User: The target is a bacterial CoA-binding domain-containing protein, possibly just one domain of it: MPATPQGQFIDDIAGLRRVLQQTRSIAVVGLSANWNRPSYFAAKYMQTRGYRIIPVNPAYEEVLGEKCYPSLRAIPEPVDMVDVFRRPEEVPAIVDDAIAIGARTLWLQLGVIHPEAAAKAQAGGLDVVMDRCVKIEFARLFGGLNWVGVNTGVISAKRAGRSLPRPGA

The starting design is an 85-residue minibinder: MTYKEELNNSFKDFLKKLEFDTSSKTYKENVKDVKEFLKEMEKKYGNKQAVHMQFADMFEEYVENGEKEKADILADWYYDIKKSQ

Computed backbone of the complex, before any changes:
Amino acid sequence: MPATPQGQFIDDIAGLRRVLQQTRSIAVVGLSANWNRPSYFAAKYMQTRGYRIIPVNPAYEEVLGEKCYPSLRAIPEPVDMVDVFRRPEEVPAIVDDAIAIGARTLWLQLGVIHPEAAAKAQAGGLDVVMDRCVKIEFARLFGGLNWVGVNTGVISAKRAGRSLPRPGA
Amino acid sequence: MTYKEELNNSFKDFLKKLEFDTSSKTYKENVKDVKEFLKEMEKKYGNKQAVHMQFADMFEEYVENGEKEKADILADWYYDIKKSQ
Repeated sequence: MPATPQGQFIDDIAGLRRVLQQTRSIAVVGLSANWNRPSYFAAKYMQTRGYRIIPVNPAYEEVLGEKCYPSLRAIPEPVDMVDVFRRPEEVPAIVDDAIAIGARTLWLQLGVIHPEAAAKAQAGGLDVVMDRCVKIEFARLFGGLNWVGVNTGVISAKRAGRSLPRPGA
Repeated sequence: MTYKEELNNSFKDFLKKLEFDTSSKTYKENVKDVKEFLKEMEKKYGNKQAVHMQFADMFEEYVENGEKEKADILADWYYDIKKSQ
């Protein structure tokens, strides 16, 4: 068993469930405002499932109706997951920032592979998921549930179940 | 037609040719075919992330259409391709 401060590399169903159940906020690094890009589709999907999406991309002021920050360090609130849509060579700097802001999980999206940076994130206390799509894993594991259902709270989305329930509603 | 629409149509055309069957023979052949298809799409579009993300969109479509068994099989194929074991 690793020392308590070191994060885990997550590659199993139980770990993926735990990560997604523990997460409330997701800072999406490299989130494009272009609606036909993968980062937009994945972030929008998670948003519709009740996760708080925090866009991070210096190119934009707003994405998905949320204020977009130029960097992780500029975010004025706690971040549970850092979800990365960037080239692998950019990952080391993002890991440094994710550790600095005290994130719980680093999620490297499909094709974003950097084992050395992943190990550094683990040493900094973050759980790491690598080369996986957050949308695919959520859909596979929870089959259409929203965030409230995922966390085993009362599934009591208001009458207007089309709107996203807020955590703890 | 946007590249996103072309990619979606290509995936739909490819997937409807496959038999969603869990027998060990059919399953292994389908994993091979899906792997080759993904490589072909990566070459055609030059964007590995977009191609693999389209797989997620197909999965979501099966889930939304109530085709949960097909969705599970699709995810299993992708999982075996990604070597996450």

What is the site like?

Reply: It is mostly helices and loops, mixing hydrophobic target residues such as P38, F41, L110 and I136 with charged ones such as D131, K135 and R140. All structures and outcomes here are computed, with no experimental confirmation.

User: The first trial is A56->E, in binder helix 3. How does its affinity compare with the start?

Reply: It is predicted to fall short, so the start remains the running best. Neither design is placed reliably on the target, so contacts cannot explain why.

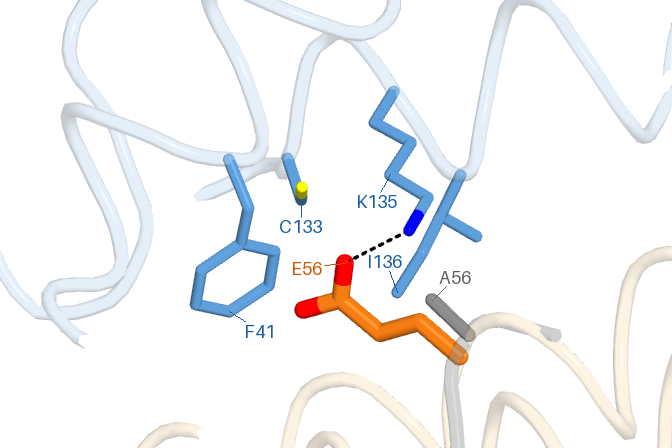
A56->E near target F41, K135 and I136, with the old side chain gray, the new one orange and target residues blue. In every panel, a dashed line is a polar contact in that particular model; the text follows the consensus of the predictions, so the two can differ.

User: Give me a call on Y3->F in helix 1, with Y79->Q and K82->L in helix 4: keep, cut, or indifferent?

Reply: Indifferent; predicted binding is about flat, and the start stays. Removing a hydroxyl, an aromatic ring and a positive charge leaves the binder's placement uncertain.

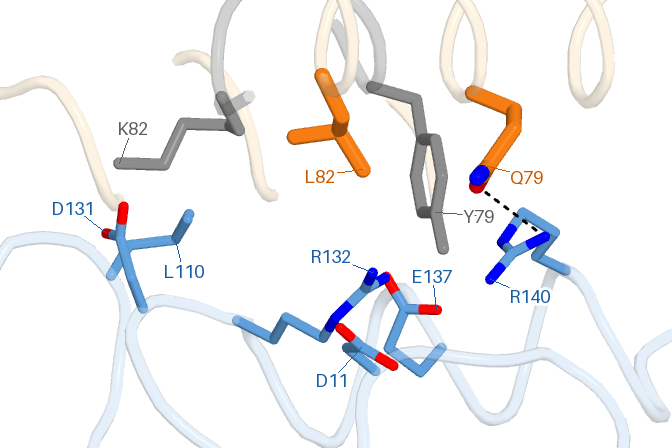
Y79->Q and K82->L near target D131, R132 and R140.

User: Do Y3->M, Q49->N and A50->E make the binder stickier?

Reply: No, it is predicted to be less sticky. Helix 1 loses a ring, while helix 3 gets a shorter amide and an acid, with no dependable pose to interpret.

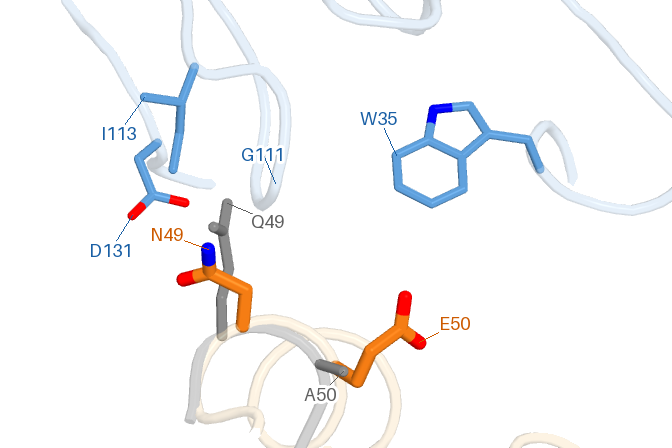
Q49->N and A50->E near target W35, I113 and D131.

User: Do M53->R, A56->L and A75->L help or hurt?

Reply: They hurt predicted binding. A charge replaces methionine in helix 3 and two alanines become bulkier, but the docking remains unresolved and no single change can be blamed.

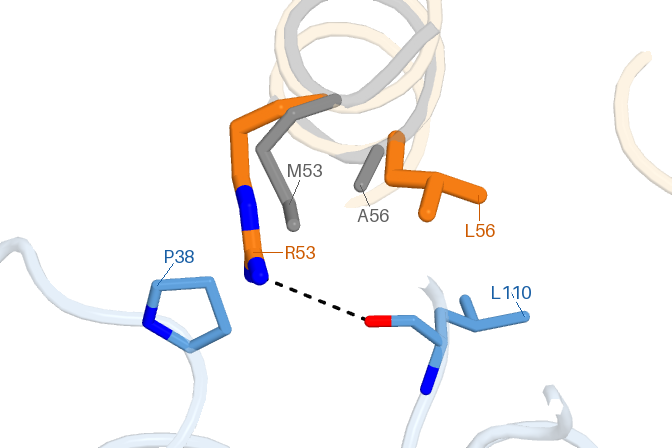
M53->R and A56->L near target P38 and L110.

User: Suppose I say S24->K impairs recognition of the target. True?

Reply: True, recognition is expected to suffer. A small loop residue becomes long and positive, though no trustworthy contacts show why that matters.

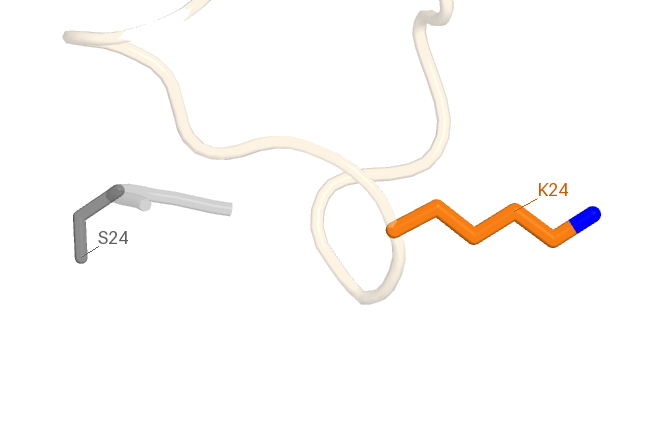
S24->K, with no target residue close enough to draw.

User: Any binding penalty from A75->Y with K82->S?

Reply: Yes, a predicted penalty, so the start is still the running best. Helix 4 gains a ring and loses a charge without finding a clear place on the target.

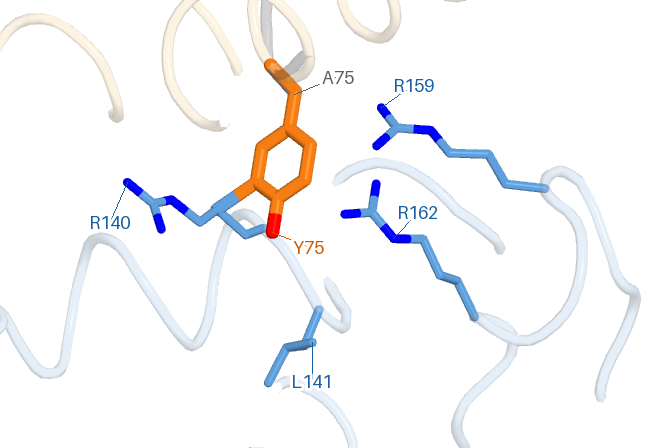
A75->Y near target R140, L141 and R159.

User: How does the variant with M58->I, A75->D and Q85->R compare with the running best?

Reply: It far outperforms it in predicted affinity, and all three changes carry forward. A credible pose appears, in which binder D75 on helix 4 rests against target R140 and forms salt bridges with target R140 and R159. Binder I58 in helix 3 and R85 at the chain's end make no consistent contact. An acid meeting two arginines plausibly explains the gain, but the trial does not isolate it.

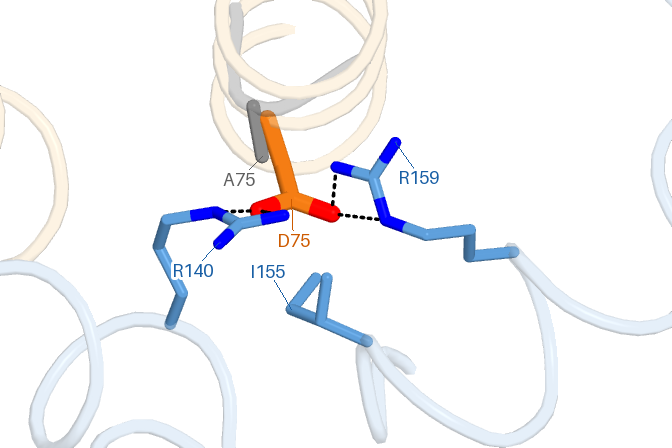
A75->D near target R140, I155 and R159.

User: Keep, cut, or indifferent on D57->P, in helix 3?

Reply: Cut; modelled binding worsens. Binder D57 forms a salt bridge with target K135, whereas proline makes no lasting contact and, lacking a backbone amide hydrogen, may distort the helix. The binder shifts, separating its K48 from target D131 and its A56 from target I136. A new hydrogen bond from binder Y78 to target E137 apparently cannot compensate.

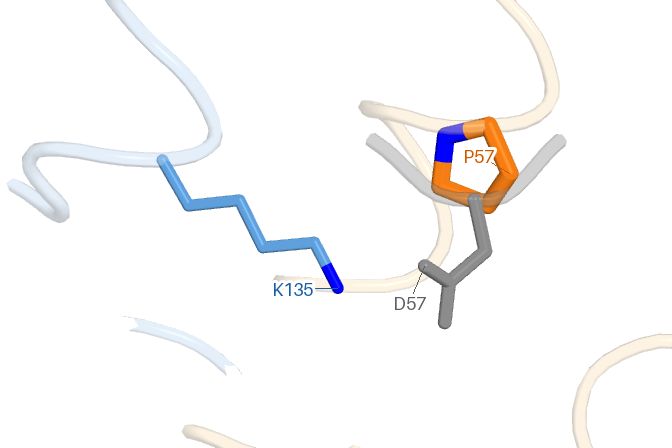
D57->P near target K135.

User: Is the binder stickier with F59->L and K82->G?

Reply: No, less sticky, as modelled. In helix 3, binder F59 lies against target A139 and R140, while leucine reaches only R140. Glycine gives up binder K82's salt bridge and backbone hydrogen bond to target D131, plus its contact with target R132. The pose moves, bringing binder F55 and Y79 against target R140. Either smaller residue could be responsible.

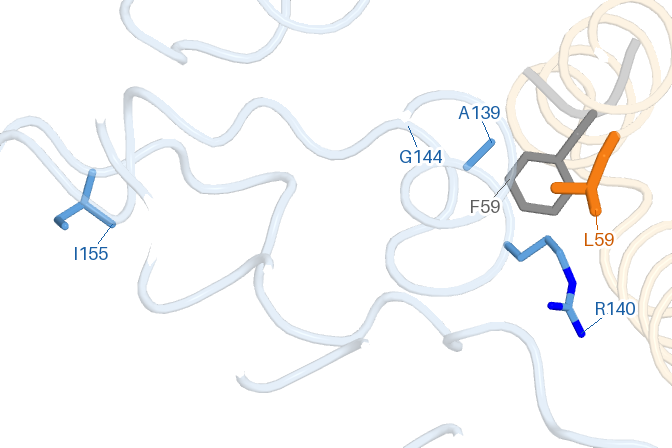
F59->L near target A139, R140 and G144.

User: Does Y79->K with K82->M help or hurt?

Reply: It helps predicted binding greatly and becomes the running best. Binder Y79's packing against target I13 gives way to K79 grazing target R140. Binder M82 loses lysine's polar bonds and only brushes target L110, D131 and R132.

Those light contacts explain little, but binder R85 now settles against target D131 and hydrogen-bonds to its backbone, despite the nearby positive charge of target R132. Removing the lysine may free that acidic spot for the arginine, though the two changes are not tested separately.

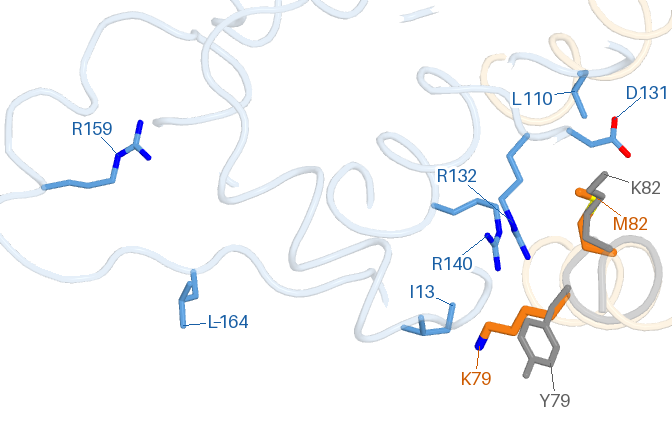
Y79->K and K82->M near target I13, D131, R132 and R140.

User: Y3->H would impair recognition. True?

Reply: True, according to the prediction. Binder Y3 sits against target N36 and hydrogen-bonds to its backbone, and histidine keeps neither contact. Binder Q49 also loses its hydrogen bond to target Q109 and its contact with target C133, while binder N47 meets target P38. The cost therefore need not arise at position 3 itself.

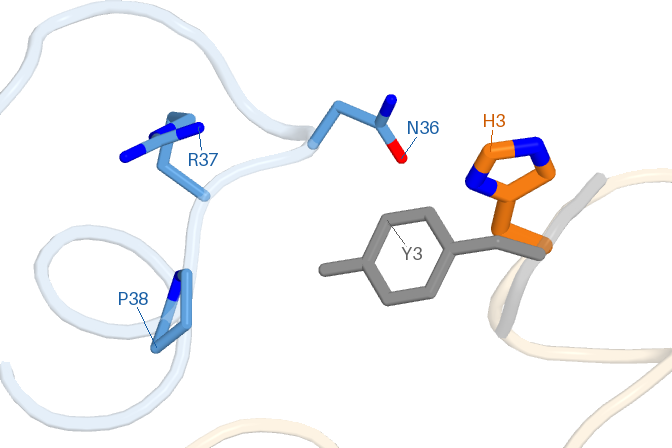
Y3->H near target N36, R37 and P38.

User: Any penalty from F59->L, D75->T and R85->Q?

Reply: Yes, a large predicted one, and the placement becomes unreliable. In the running best, binder F59 touches target A139, R140 and G144, binder D75 pairs with target R140, and binder R85 forms salt bridges with target D11 and D131. Neutral threonine and glutamine cannot make those bridges, so losing both charges and the ring probably removes several supports at once.

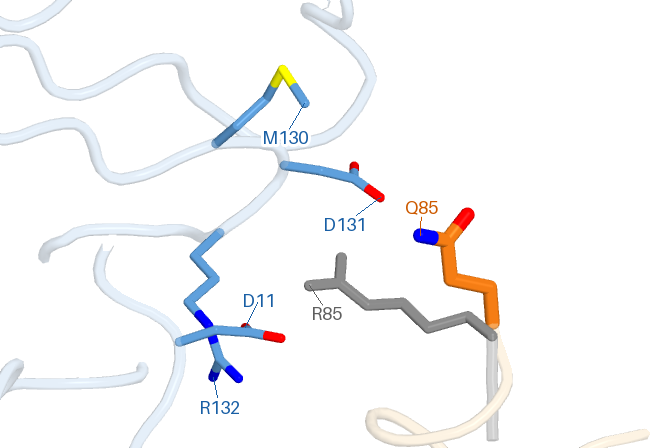
R85->Q near target D11, D131 and R132.

User: How do Q49->L, F59->Q and R85->I compare with the running best?

Reply: They fall far short in computed affinity, leaving no convincing pose. Binder Q49 nestles among target P38, F85, Q109, L110 and C133, hydrogen-bonding to Q109 and the L110 backbone. Leucine's side chain cannot form those bonds, glutamine replaces a nonpolar ring, and isoleucine cannot pair with acids. Each may contribute.

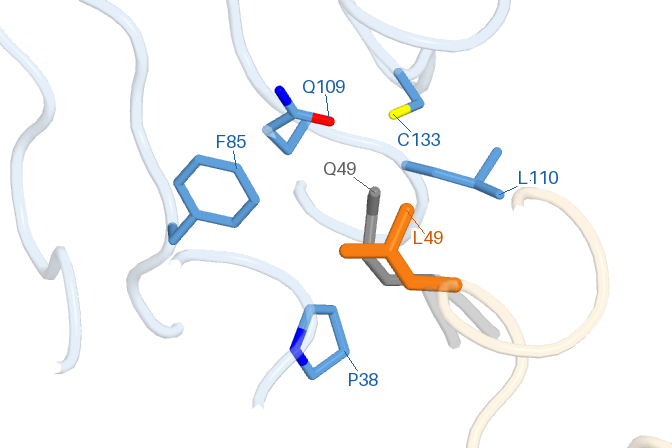
Q49->L near target P38, F85, Q109 and L110.

User: What is your call on H52->W, in helix 3?

Reply: Keep; predicted binding improves, making this the running best. Both side chains lean on target L110, and the larger, more hydrophobic tryptophan may cover it better. The pose also adjusts: binder Y78 packs against and hydrogen-bonds to target E137, while binder Q49 loses its hydrogen bond to target Q109 and its contact with target C133. The gain belongs to this one change, but may be partly indirect.

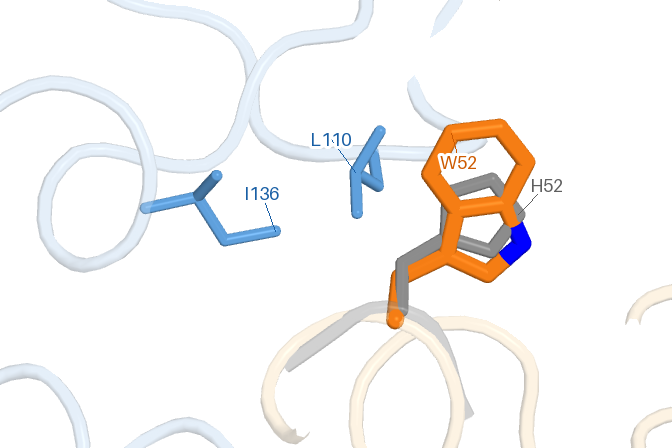
H52->W near target L110 and I136.

User: Do Y3->L, N47->W and A56->W make it stickier?

Reply: No, it is predicted to be far less sticky, with no dependable docking. Beforehand, binder Y3 meets target N36, binder loop residue N47 touches target P38, and binder A56 fits against target K135 and I136. Tryptophan may be too bulky for alanine's space, although the other two changes could also matter.

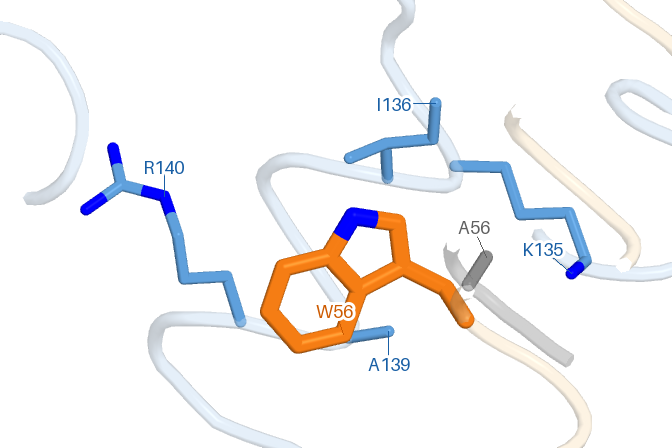
A56->W near target K135, I136 and A139.

User: Does Y3->M with D80->E help or hurt?

Reply: Neither; predicted binding is about the same, and the running best stands. Methionine loses tyrosine's contacts with target N36, and neither acid at binder position 80, in helix 4, steadily engages the target. The N36 contacts thus look dispensable here, and their loss alone seems insufficient to explain the histidine result.

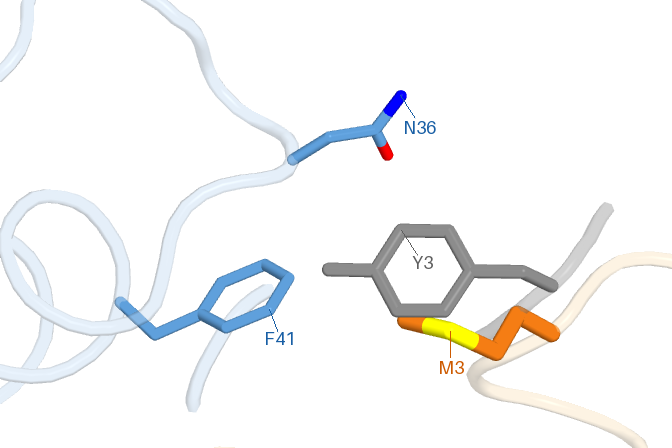
Y3->M near target N36 and F41.

User: Q49->D with R85->D would impair recognition. True?

Reply: True, predicted recognition is severely impaired and the pose becomes uncertain. Binder Q49 touches target P38 and F85 and hydrogen-bonds to the target L110 backbone, a setting that probably disfavors a shorter, charged side chain. Reversing binder R85's charge would turn attraction to target D11 and D131 into repulsion. The two effects cannot be separated.

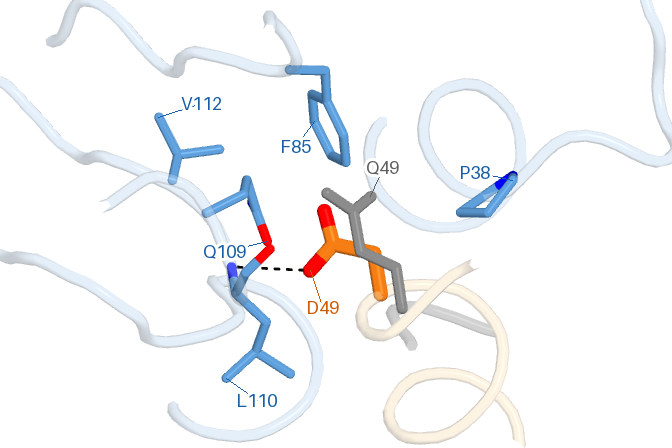
Q49->D near target P38, F85 and L110.

User: Which design is best overall?

Reply: The one carrying H52->W, M58->I, A75->D, Y79->K, K82->M and Q85->R. Its interface is confidently modelled, and it is predicted to bind far better than the start: MTYKEELNNSFKDFLKKLEFDTSSKTYKENVKDVKEFLKEMEKKYGNKQAVWMQFADIFEEYVENGEKEKADILDDWYKDIMKSR

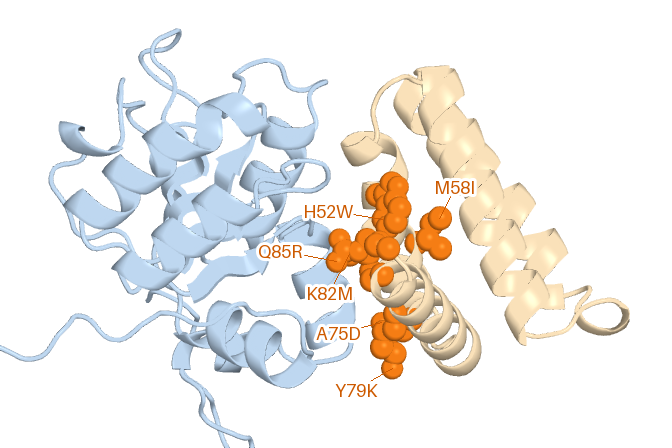
The final complex, with the target pale blue, the binder pale orange and side chains that differ from the start as orange spheres.

User: What does this target want from a binder?

Reply: The predictions favor a hydrophobic face on binder helix 3, bordered by matched charges. That face has a large aromatic at 52 against target L110, a small residue at 56 against target K135 and I136, and phenylalanine at 59 against target A139 and R140. Binder M53 fits among target P38, F41, A42, C133 and K135, and binder Q49 offers a neutral amide to the target L110 backbone.

Around it, they favor binder acids at 57 and 75 for target K135 and R140, and arginine at 85 for target D11 and D131, with binder K79 and M82 kept as a pair. Binder E60 also engages target Y45 and R49, and binder Y78 engages target E137, though neither is varied.

They disfavor proline at binder position 57 and histidine at 3. On the less direct evidence of combined changes, they also argue against bulk at 47 or 56, losing the ring at 59, replacing glutamine at 49, and removing the charges at 75 and 85.